# Side-chain chemistry at an antibody interface with a DUF3168 protein

A surface of short helices and loops, where small nonpolar side chains lie among polar and charged ones, poses a chemical problem: a binder must cover the nonpolar parts without stranding polar groups away from water. The target here is a DUF3168 domain-containing protein from Paracoccaceae, and the binder is an antibody Fv. All structures and binding outcomes below are computational predictions, not experimental measurements.

Target sequence: MTPSGIQNAIGQHLLAAFPRIVWPNRTTPLPARPYLVMQNAARSDTDRALAGGKGYSEGRQIVVVVADLNAFATSADDLAATIRARFPRALRLGRLTIVRSQVLPGYTTDTDYRVPVSIDWIAV

Starting design: VH: QVQLQESGPGLVKPSETLSLTCTVSGYSIKNFLVWGWIRQPPGKGLEWIGSIYKYVGAYYNPSLKTRVTISVDTSKNQFSLKLSSVTAADTAVYYCARGLPPPPPPSGGSDESSFIWGQGTMVTVSS VL: QSALTQPPSASGSPGQSVTISCTGTSSDFQLNNLISWYQQHPGKAPKLMIYEVSKRPSGVPDRFSGSKSGNTASLTVSGLQAEDEADYYCSSLTLDGRWVFGGGTKLTVL

Predicted complex (target, then binder):
């Protein structure tokens, strides 16, 4: 499964509940906050078959909640928790299976507050 | 049991504003991400009107966008539709819905419980 | 008119299988996995039968199945029963947030 196929599967699953998604490699104006950024993430391919003949892929997709500096941190953290809850363990998205998802610590940039959500997956 | 019920006038005069309310029972409206309106003219197919998202606001069908407003009243556990400047072409059964499209359940398994249509209400535009 | 094209009708005898097609006209449709199918009996609200191409909600019999190949999504009803006589609509959520329905297919059980 290609890197763009993984991002499409995860991103389309998010689009169903949250329409303001910034996709990698697309030249579009930034939407109003809050919005989500699909961040490129690590991938590892394993040649050894766990299920009797085929290798598998595993990796991590980072989805970043981007919110206004003026927003209460709890509302951005609540949105991040809602995003994480869309990816329960064992959720199937085509050939992907979600292994775990978690909200990572939020941080401030010069212009916004950000809360990353880590979504760990396998594909066979 | 979660139920959605449409209410409003069944007859609206041309050029006036169609106004419908969806009352949600058995569930707090603020706990769900997406609420929507769909219509179906008699003998015809389904047409999405718009959806309202908890964190961002409303998205509308481009063909209706200039005439439509969807809003939420969390204190009354309701969301509403206003469609201005109606004509006979706006005669339809109007449905409210939760989960357009449906999100998965938080713990995996089926997401059937997250997607619910109202019963529908017929609105006729006529003099 | 619609961005999703369905045949206006389909039919089958009890026990047979029937497949209803839903064809998208845009190149983005081939990559789109937000495809749903709804069943509607006369005078009733639509019921979700399939979501995300092939997933069945709880309570939908496994004789209802969905698939997608290229720019065509399909709903297959196997072991056809009289109660399956209804209108069937496909739908898609576009990347710019528009919800689109097909024109509907009237399924008749002979």
């Amino acid at each position: 499964m290609t890197p763009s196929g993984i991002q499409n599967a995860i991103g389309q699953h998010l689009l169903a509940a949250f329409p303001r998604i910034v996709w990698p490699n697309r030249t579009t104006p930034l939407p109003a906050r809050p919005y989500l950024v699909m961040q490129n993430a690590a991938r590892s391919d394993t040649d050894r078959a766990l299920a009797g003949g085929k290798g598998y892929s595993e990796g991590r997709q980072i989805v970043v909640v981007v919110a206004d500096l003026n927003a209460f941190a709890t509302s951005a953290d609540d949105l991040a928790a809602t995003i994480r809850a869309r990816f329960p363990r064992a959720l199937r998205l085509g050939r992907l299976t979600i292994v775990r998802s978690q909200v990572l610590p939020g941080y401030t940039t010069d212009t916004d507050y950000r809360v990353p959500v880590s979504i760990d997956w396998i594909a066979v | 049991q979660v139920q959605l019920q449409e209410s409003g006038p069944g007859l609206v005069k041309p050029s006036e504003t169609l106004s419908l309310t969806c009352t949600v029972s058995g569930y707090s409206i603020k706990n769900f991400l997406v609420w929507g309106w769909i219509r179906q003219p008699p003998g015809k197919g389904l047409e999405w009107i718009g959806s309202i998202y908890k964190y961002v606001g409303a998205y509308y069908n481009p063909s209706l966008k200039t005439r439509v407003t969807i809003s939420v009243d969390t204190s009354k556990n309701q969301f509403s539709l206003k469609l201005s400047s109606v004509t006979a072409a706006d005669t339809a059964v109007y449905y409210c819905a939760r989960g357009l499209p449906p999100p998965p359940p938080p713990s995996g398994g089926s997401d059937e419980s997250s997607f619910i249509w109202g019963q529908g209400t017929m609105v006729t535009v006529s003099s | 008119q619609s961005a999703l094209t369905q045949p206006p009708s389909a039919s089958g005898s009890p026990g047979q299988s029937v497949t209803i097609s839903c064809t998208g006209t845009s190149s983005d449709f081939q990559l789109n996995n937000l495809i749903s199918w709804y069943q509607q009996h006369p005078g009733k609200a639509p019921k979700l039968m399939i979501y995300e191409v092939s997933k069945r909600p709880s309570g939908v019999p496994d004789r209802f199945s969905g698939s997608k190949s290229g720019n065509t999504a399909s709903l297959t009803v196997s072991g056809l029963q009289a109660e399956d006589e209804a209108d069937y609509y496909c739908s898609s959520l576009t990347l710019d947030g528009r919800w689109v329905f097909g024109g509907g297919t009237k399924l008749t059980v002979l």

Numbering is sequential along each chain. Binder residues carry the label HC (heavy chain) or LC (light chain), and unlabelled residues belong to the target. Each step is compared with the working design, the best found up to that point.

## Step 1: HC P103T + LC L31E

HC P103T + LC L31E is predicted to improve binding. In CDR-H3, HC P103 only grazes R86, whereas threonine rests against the helical A16 and A17. HC P104 trades packing on R86 for a backbone hydrogen bond. In CDR-L1, LC 31 keeps its backbone hydrogen bond to Q12. Better coverage of the alanines may help, though neither substitution is tested alone. Both enter the working design.

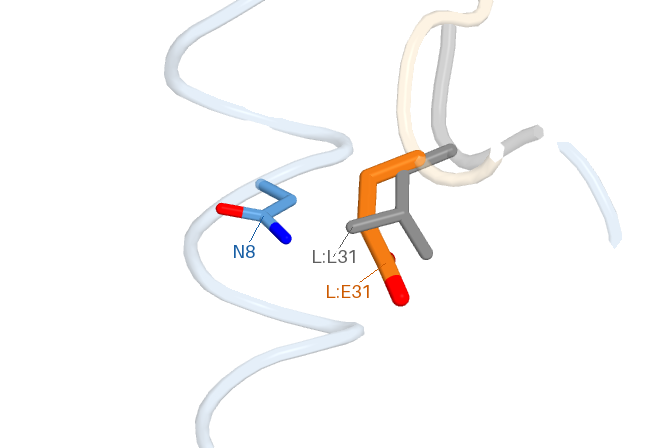
LC L31E near target N8, with the old side chain gray, the new one orange and target residues blue. Only one of the repeated predictions is pictured each time, with dashes for its possible hydrogen bonds; the text follows the consensus of the predictions, so the two can differ.

## Step 2: HC P101I + LC L95K

HC P101I + LC L95K is predicted to impair binding. HC P101 sits against A16, but isoleucine finds no stable contact, and HC T103 also leaves A16. In CDR-L3, LC 95 moves from Q12 to W23. Uncovering A16 plausibly costs more than the new packing returns. The working design is unchanged.

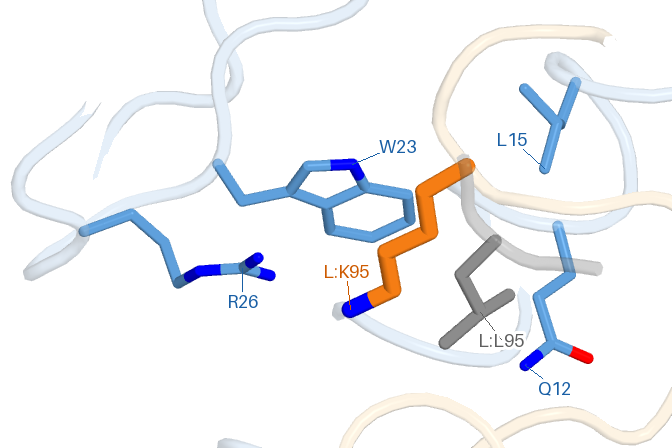
LC L95K with target Q12, L15, W23 and R26.

## Step 3: LC N32L + LC N33S

LC N32L + LC N33S leaves predicted binding about the same. LC 32 merely brushes Q12 as either residue. Serine at LC 33 keeps the backbone hydrogen bond to Q12 and adds another, while LC L34 loses L15. Gain and loss may cancel, and the pair is not adopted.

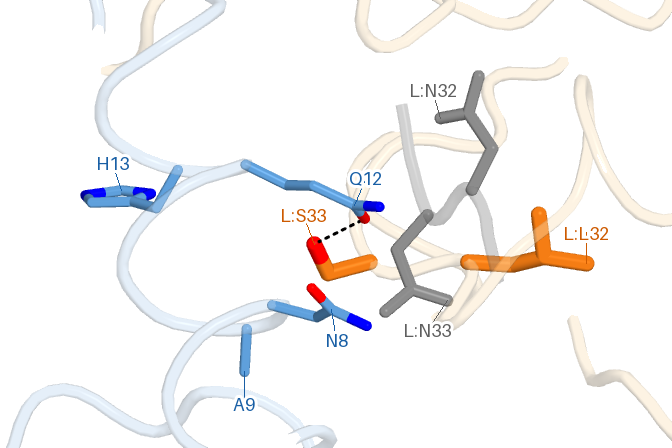
LC N32L + LC N33S with target N8, A9, Q12 and H13.

## Step 4: HC L33T + LC L34I

HC L33T + LC L34I is expected to hurt binding greatly. In CDR-H1, the shorter threonine touches A17 instead of T82. Isoleucine at LC 34 keeps Q12 but exchanges L15 for H13. HC V56 also loses F18, and LC E31 its bond to Q12. Side chains that branch close to the backbone may lack the reach of these leucines, and both are discarded.

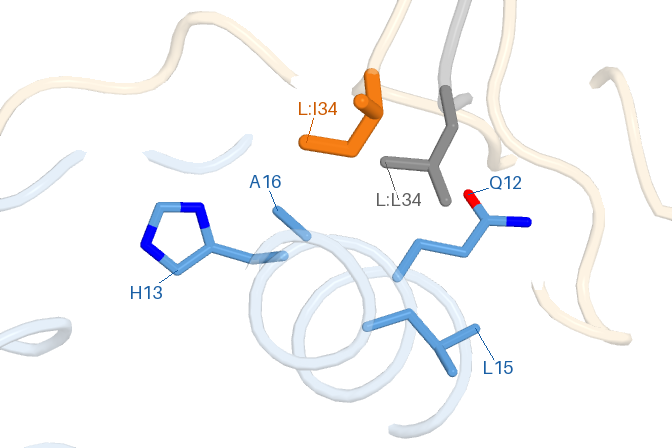
LC L34I with target Q12, H13, L15 and A16.

## Step 5: HC Y53L + HC Y55V

HC Y53L + HC Y55V gives a far poorer predicted binder. In CDR-H2, HC Y53 covers A17 and P19, while HC Y55 lies against F18, L79 and T82 and hydrogen-bonds to T82. The variant cannot be placed reliably, so its contacts are unknown. Removing both rings probably takes away a central anchor. The tyrosines stay.

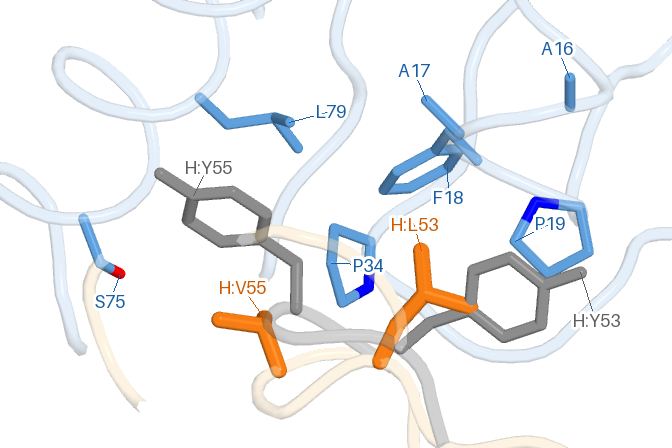
HC Y53L + HC Y55V laid onto the earlier design's pose, with target A17, F18, P19 and L79.

## Step 6: HC V34I + HC G108P

HC V34I + HC G108P is predicted to impair binding. HC 34 goes from skimming A16 to packing on A17, and proline at HC 108 just reaches P88, where glycine has no steady contact. However, HC T103 loses A16 and HC P104 its bond to R86. Added bulk or stiffness may displace CDR-H3. Neither substitution is kept.

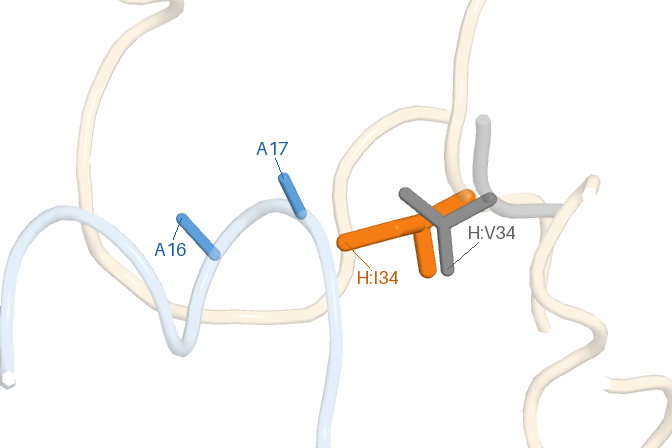
HC V34I with target A16 and A17.

## Step 7: HC Y59W + HC G108S

HC Y59W + HC G108S is expected to hurt binding. HC Y59 rests on P19 and hydrogen-bonds to R20. Tryptophan touches both but, lacking the hydroxyl, loses the bond, while HC V56 slips off P19. Serine at HC 108 makes no lasting contact, though it could alter a loop shape that depends on glycine. The working design stands.

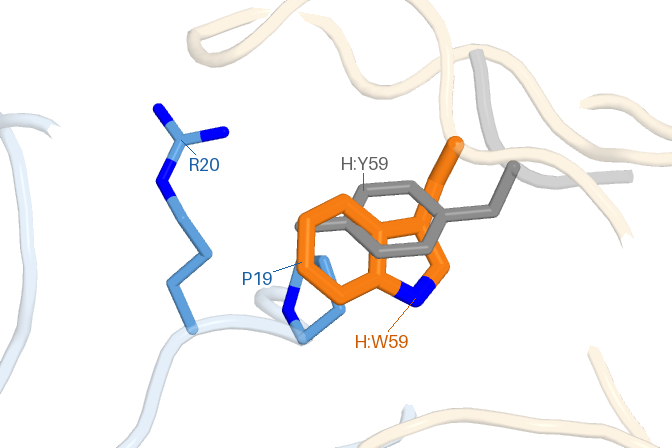
HC Y59W with target P19 and R20.

## Step 8: HC Y55F + HC P101V

HC Y55F + HC P101V gives a better predicted binder. Phenylalanine gives up the hydrogen bond to T82 but keeps F18, L79 and T82 and adds D78, suggesting that the ring matters more than the hydroxyl. Valine at HC 101 holds A16, as the longer isoleucine does not. HC Y53 gains F18, LC L95 gains W23, and HC P104 gains L93 while losing its bond to R86. The credit cannot be divided, and both substitutions join the working design.

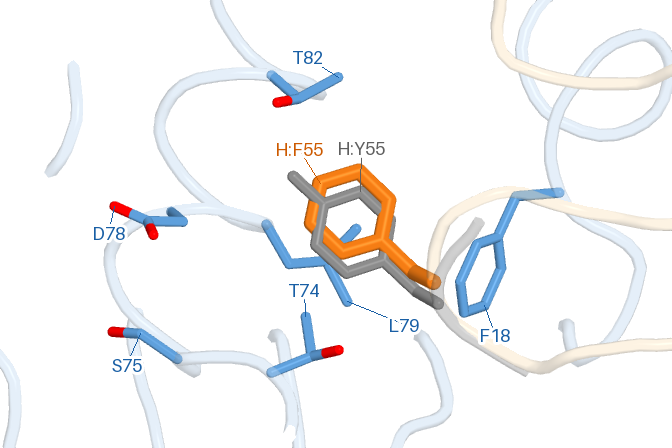
HC Y55F with target F18, D78, L79 and T82.

## Step 9: HC Y53W + HC T103Q

HC Y53W + HC T103Q is predicted to impair binding severely. Tryptophan retains A17, F18 and P19 and extends onto A16. Glutamine at HC 103 leaves A16 and only grazes A17 and R86, while HC P104 shifts from L93 to H13. Larger side chains may crowd this shallow alanine patch. The pair is dropped.

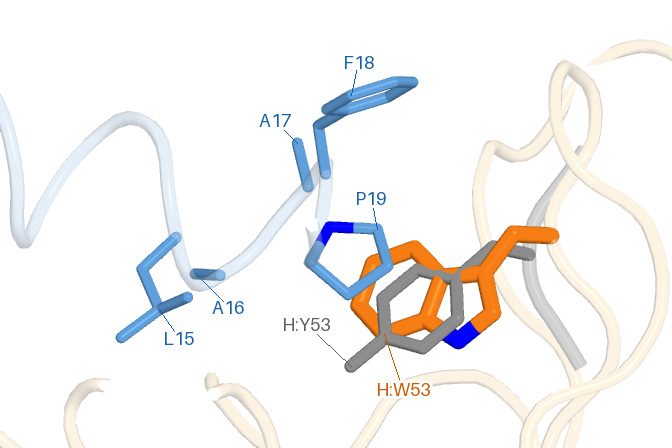
HC Y53W with target A16, A17, F18 and P19.

## Step 10: LC E31L + LC G97L

LC E31L + LC G97L is expected to hurt binding greatly. The restored leucine at LC 31 makes backbone hydrogen bonds to N8 as well as Q12, and LC 97 goes from brushing L15 and P19 to packing on them. Elsewhere, the salt bridge between LC D28 and R26 breaks, LC L95 leaves W23, and HC F55 leaves F18. The local gains may come at the cost of shifting the binder, and neither substitution is retained.

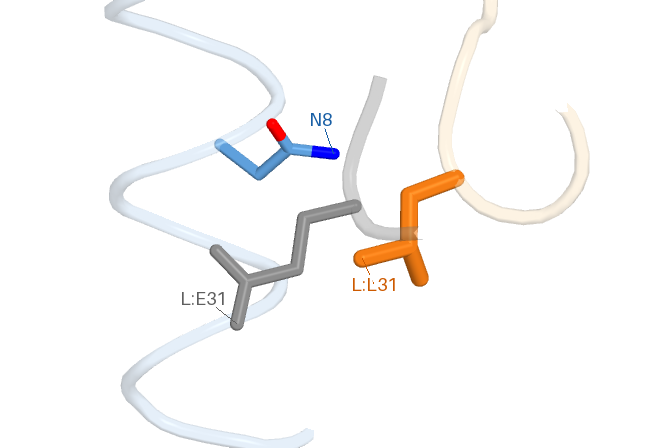
LC E31L near target N8.

## Step 11: HC V56T + LC N33S

HC V56T + LC N33S is a much poorer predicted binder. HC V56 nestles among F18, P19, R20 and P34. Threonine, similar in shape but polar, loses both prolines, and HC T103 loses A16. LC S33 keeps the backbone bond to Q12. Since that serine is tolerated in step 3, a hydroxyl in the nonpolar niche is the likelier cause. The working design is unchanged.

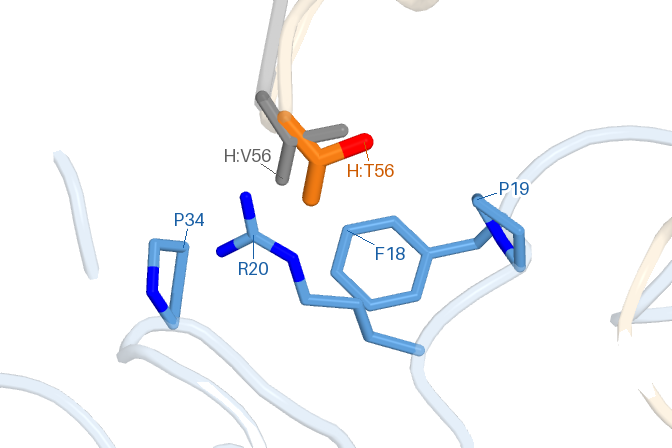
HC V56T with target F18, P19, R20 and P34.

## Step 12: HC P104D + HC P106F

HC P104D + HC P106F is predicted to impair binding. HC P104 and HC P106 rest on L93 and P88, respectively, and neither replacement holds a contact. The prolines probably supply both nonpolar surface and loop rigidity, and both remain.

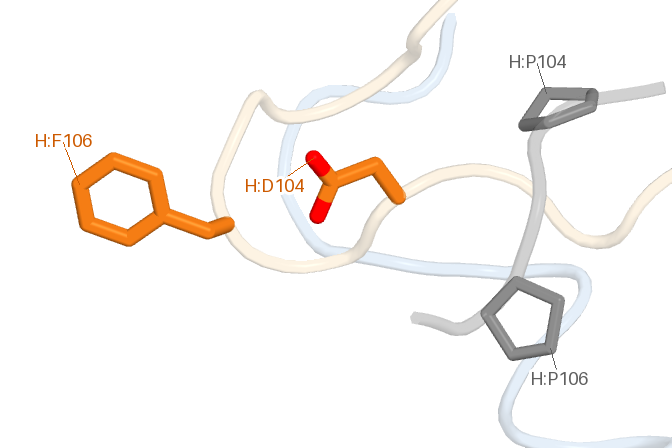
HC P104D + HC P106F, with the old binder laid onto the new pose and no target residue near enough to draw.

## Step 13: HC Y53W + LC L34I

HC Y53W + LC L34I gives a far poorer predicted binder. Tryptophan keeps the tyrosine's packing and hydrogen-bonds to the A17 backbone, but HC F55 loses F18 and HC P106 loses P88. Isoleucine at LC 34 again holds Q12 without L15. The new bond apparently cannot offset the lost packing, and the pair is set aside.

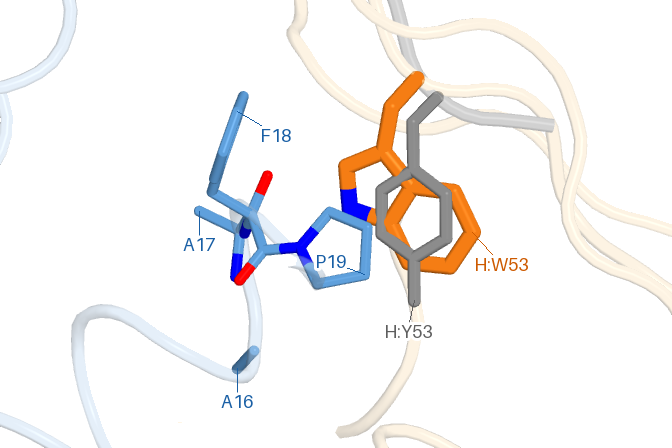
HC Y53W with target A16, A17, F18 and P19.

## Step 14: HC Y53H + LC L34N

HC Y53H + LC L34N is expected to hurt binding. Histidine keeps F18 and P19 but exchanges packing on A17 for a hydrogen bond to its backbone. Asparagine replaces leucine's packing on Q12 and L15 with hydrogen bonds to Q12. HC F55 loses F18, HC V56 loses P34, and HC Y59 loses its bond to R20. Polar contacts seem a poor exchange here, and neither substitution is adopted.

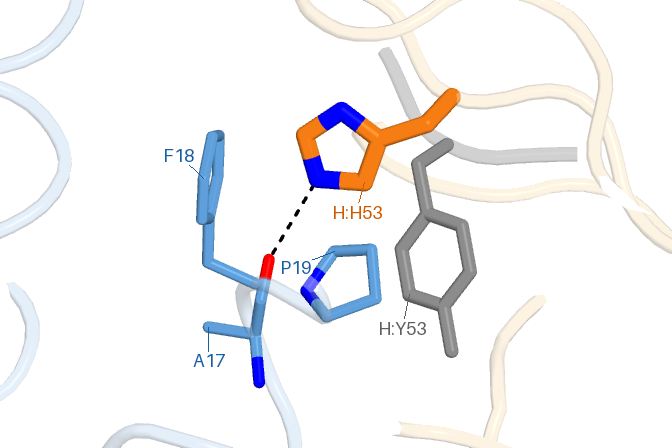
HC Y53H with target A17, F18 and P19.

## Step 15: HC Y53F + HC F55I

HC Y53F + HC F55I is predicted to impair binding sharply. Phenylalanine at HC 53 preserves the tyrosine's contacts, but isoleucine at HC 55 keeps only L79, losing F18, D78 and T82. HC V56 comes off P19 and R20, and HC Y59 loses its hydrogen bond. The missing ring at HC 55 is the more plausible cause. The working design stands.

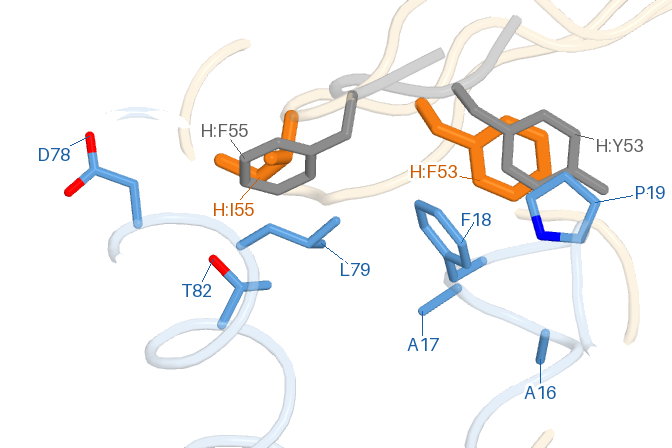
HC Y53F + HC F55I with target A17, F18, P19, D78, L79 and T82.

## The final design

The best design is that of step 8, carrying HC Y55F + HC P101V + HC P103T + LC L31E. It is a far better predicted binder than the starting design, and its interface is modelled with confidence.

Final design: VH: QVQLQESGPGLVKPSETLSLTCTVSGYSIKNFLVWGWIRQPPGKGLEWIGSIYKFVGAYYNPSLKTRVTISVDTSKNQFSLKLSSVTAADTAVYYCARGLVPTPPPSGGSDESSFIWGQGTMVTVSS VL: QSALTQPPSASGSPGQSVTISCTGTSSDFQENNLISWYQQHPGKAPKLMIYEVSKRPSGVPDRFSGSKSGNTASLTVSGLQAEDEADYYCSSLTLDGRWVFGGGTKLTVL

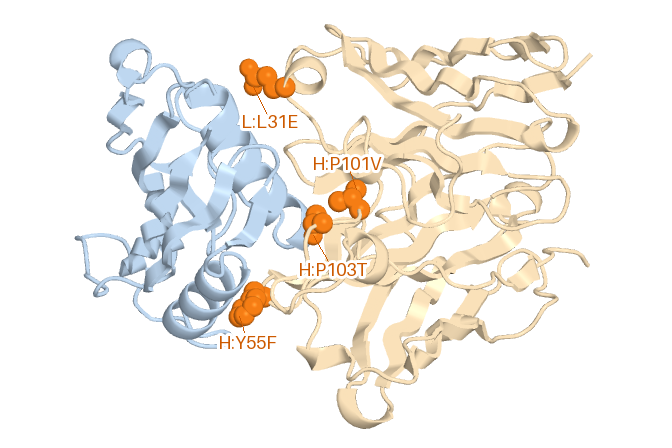
The final complex, with the target pale blue, the binder pale orange and the side chains that differ from the start as orange spheres.

## What this target wants from a binder

The predictions favor closely fitted nonpolar packing, centered on CDR-H2: phenylalanine at HC 55 between F18 and the helix bearing L79 and T82, tyrosine at HC 53 over A17 to P19, valine at HC 56 against P19 and P34, and tyrosine at HC 59 bonding to R20. Compact valine and threonine at HC 101 and HC 103 suit A16, while prolines at HC 104 and HC 106 cover L93 and P88. Leucines are favored at HC 33 for T82 and at LC 34 for L15. Backbone bonds from LC E31 and LC N33 to Q12, the LC D28 salt bridge to R26 and LC L95 on W23 complete the edge.

The predictions disfavor losing the ring at HC 55, crowding the alanines, trading nonpolar packing for hydrogen bonds, and replacing the glycines at HC 108 and LC 97. Because every substitution is tested in a pair, these preferences for single positions remain inferences.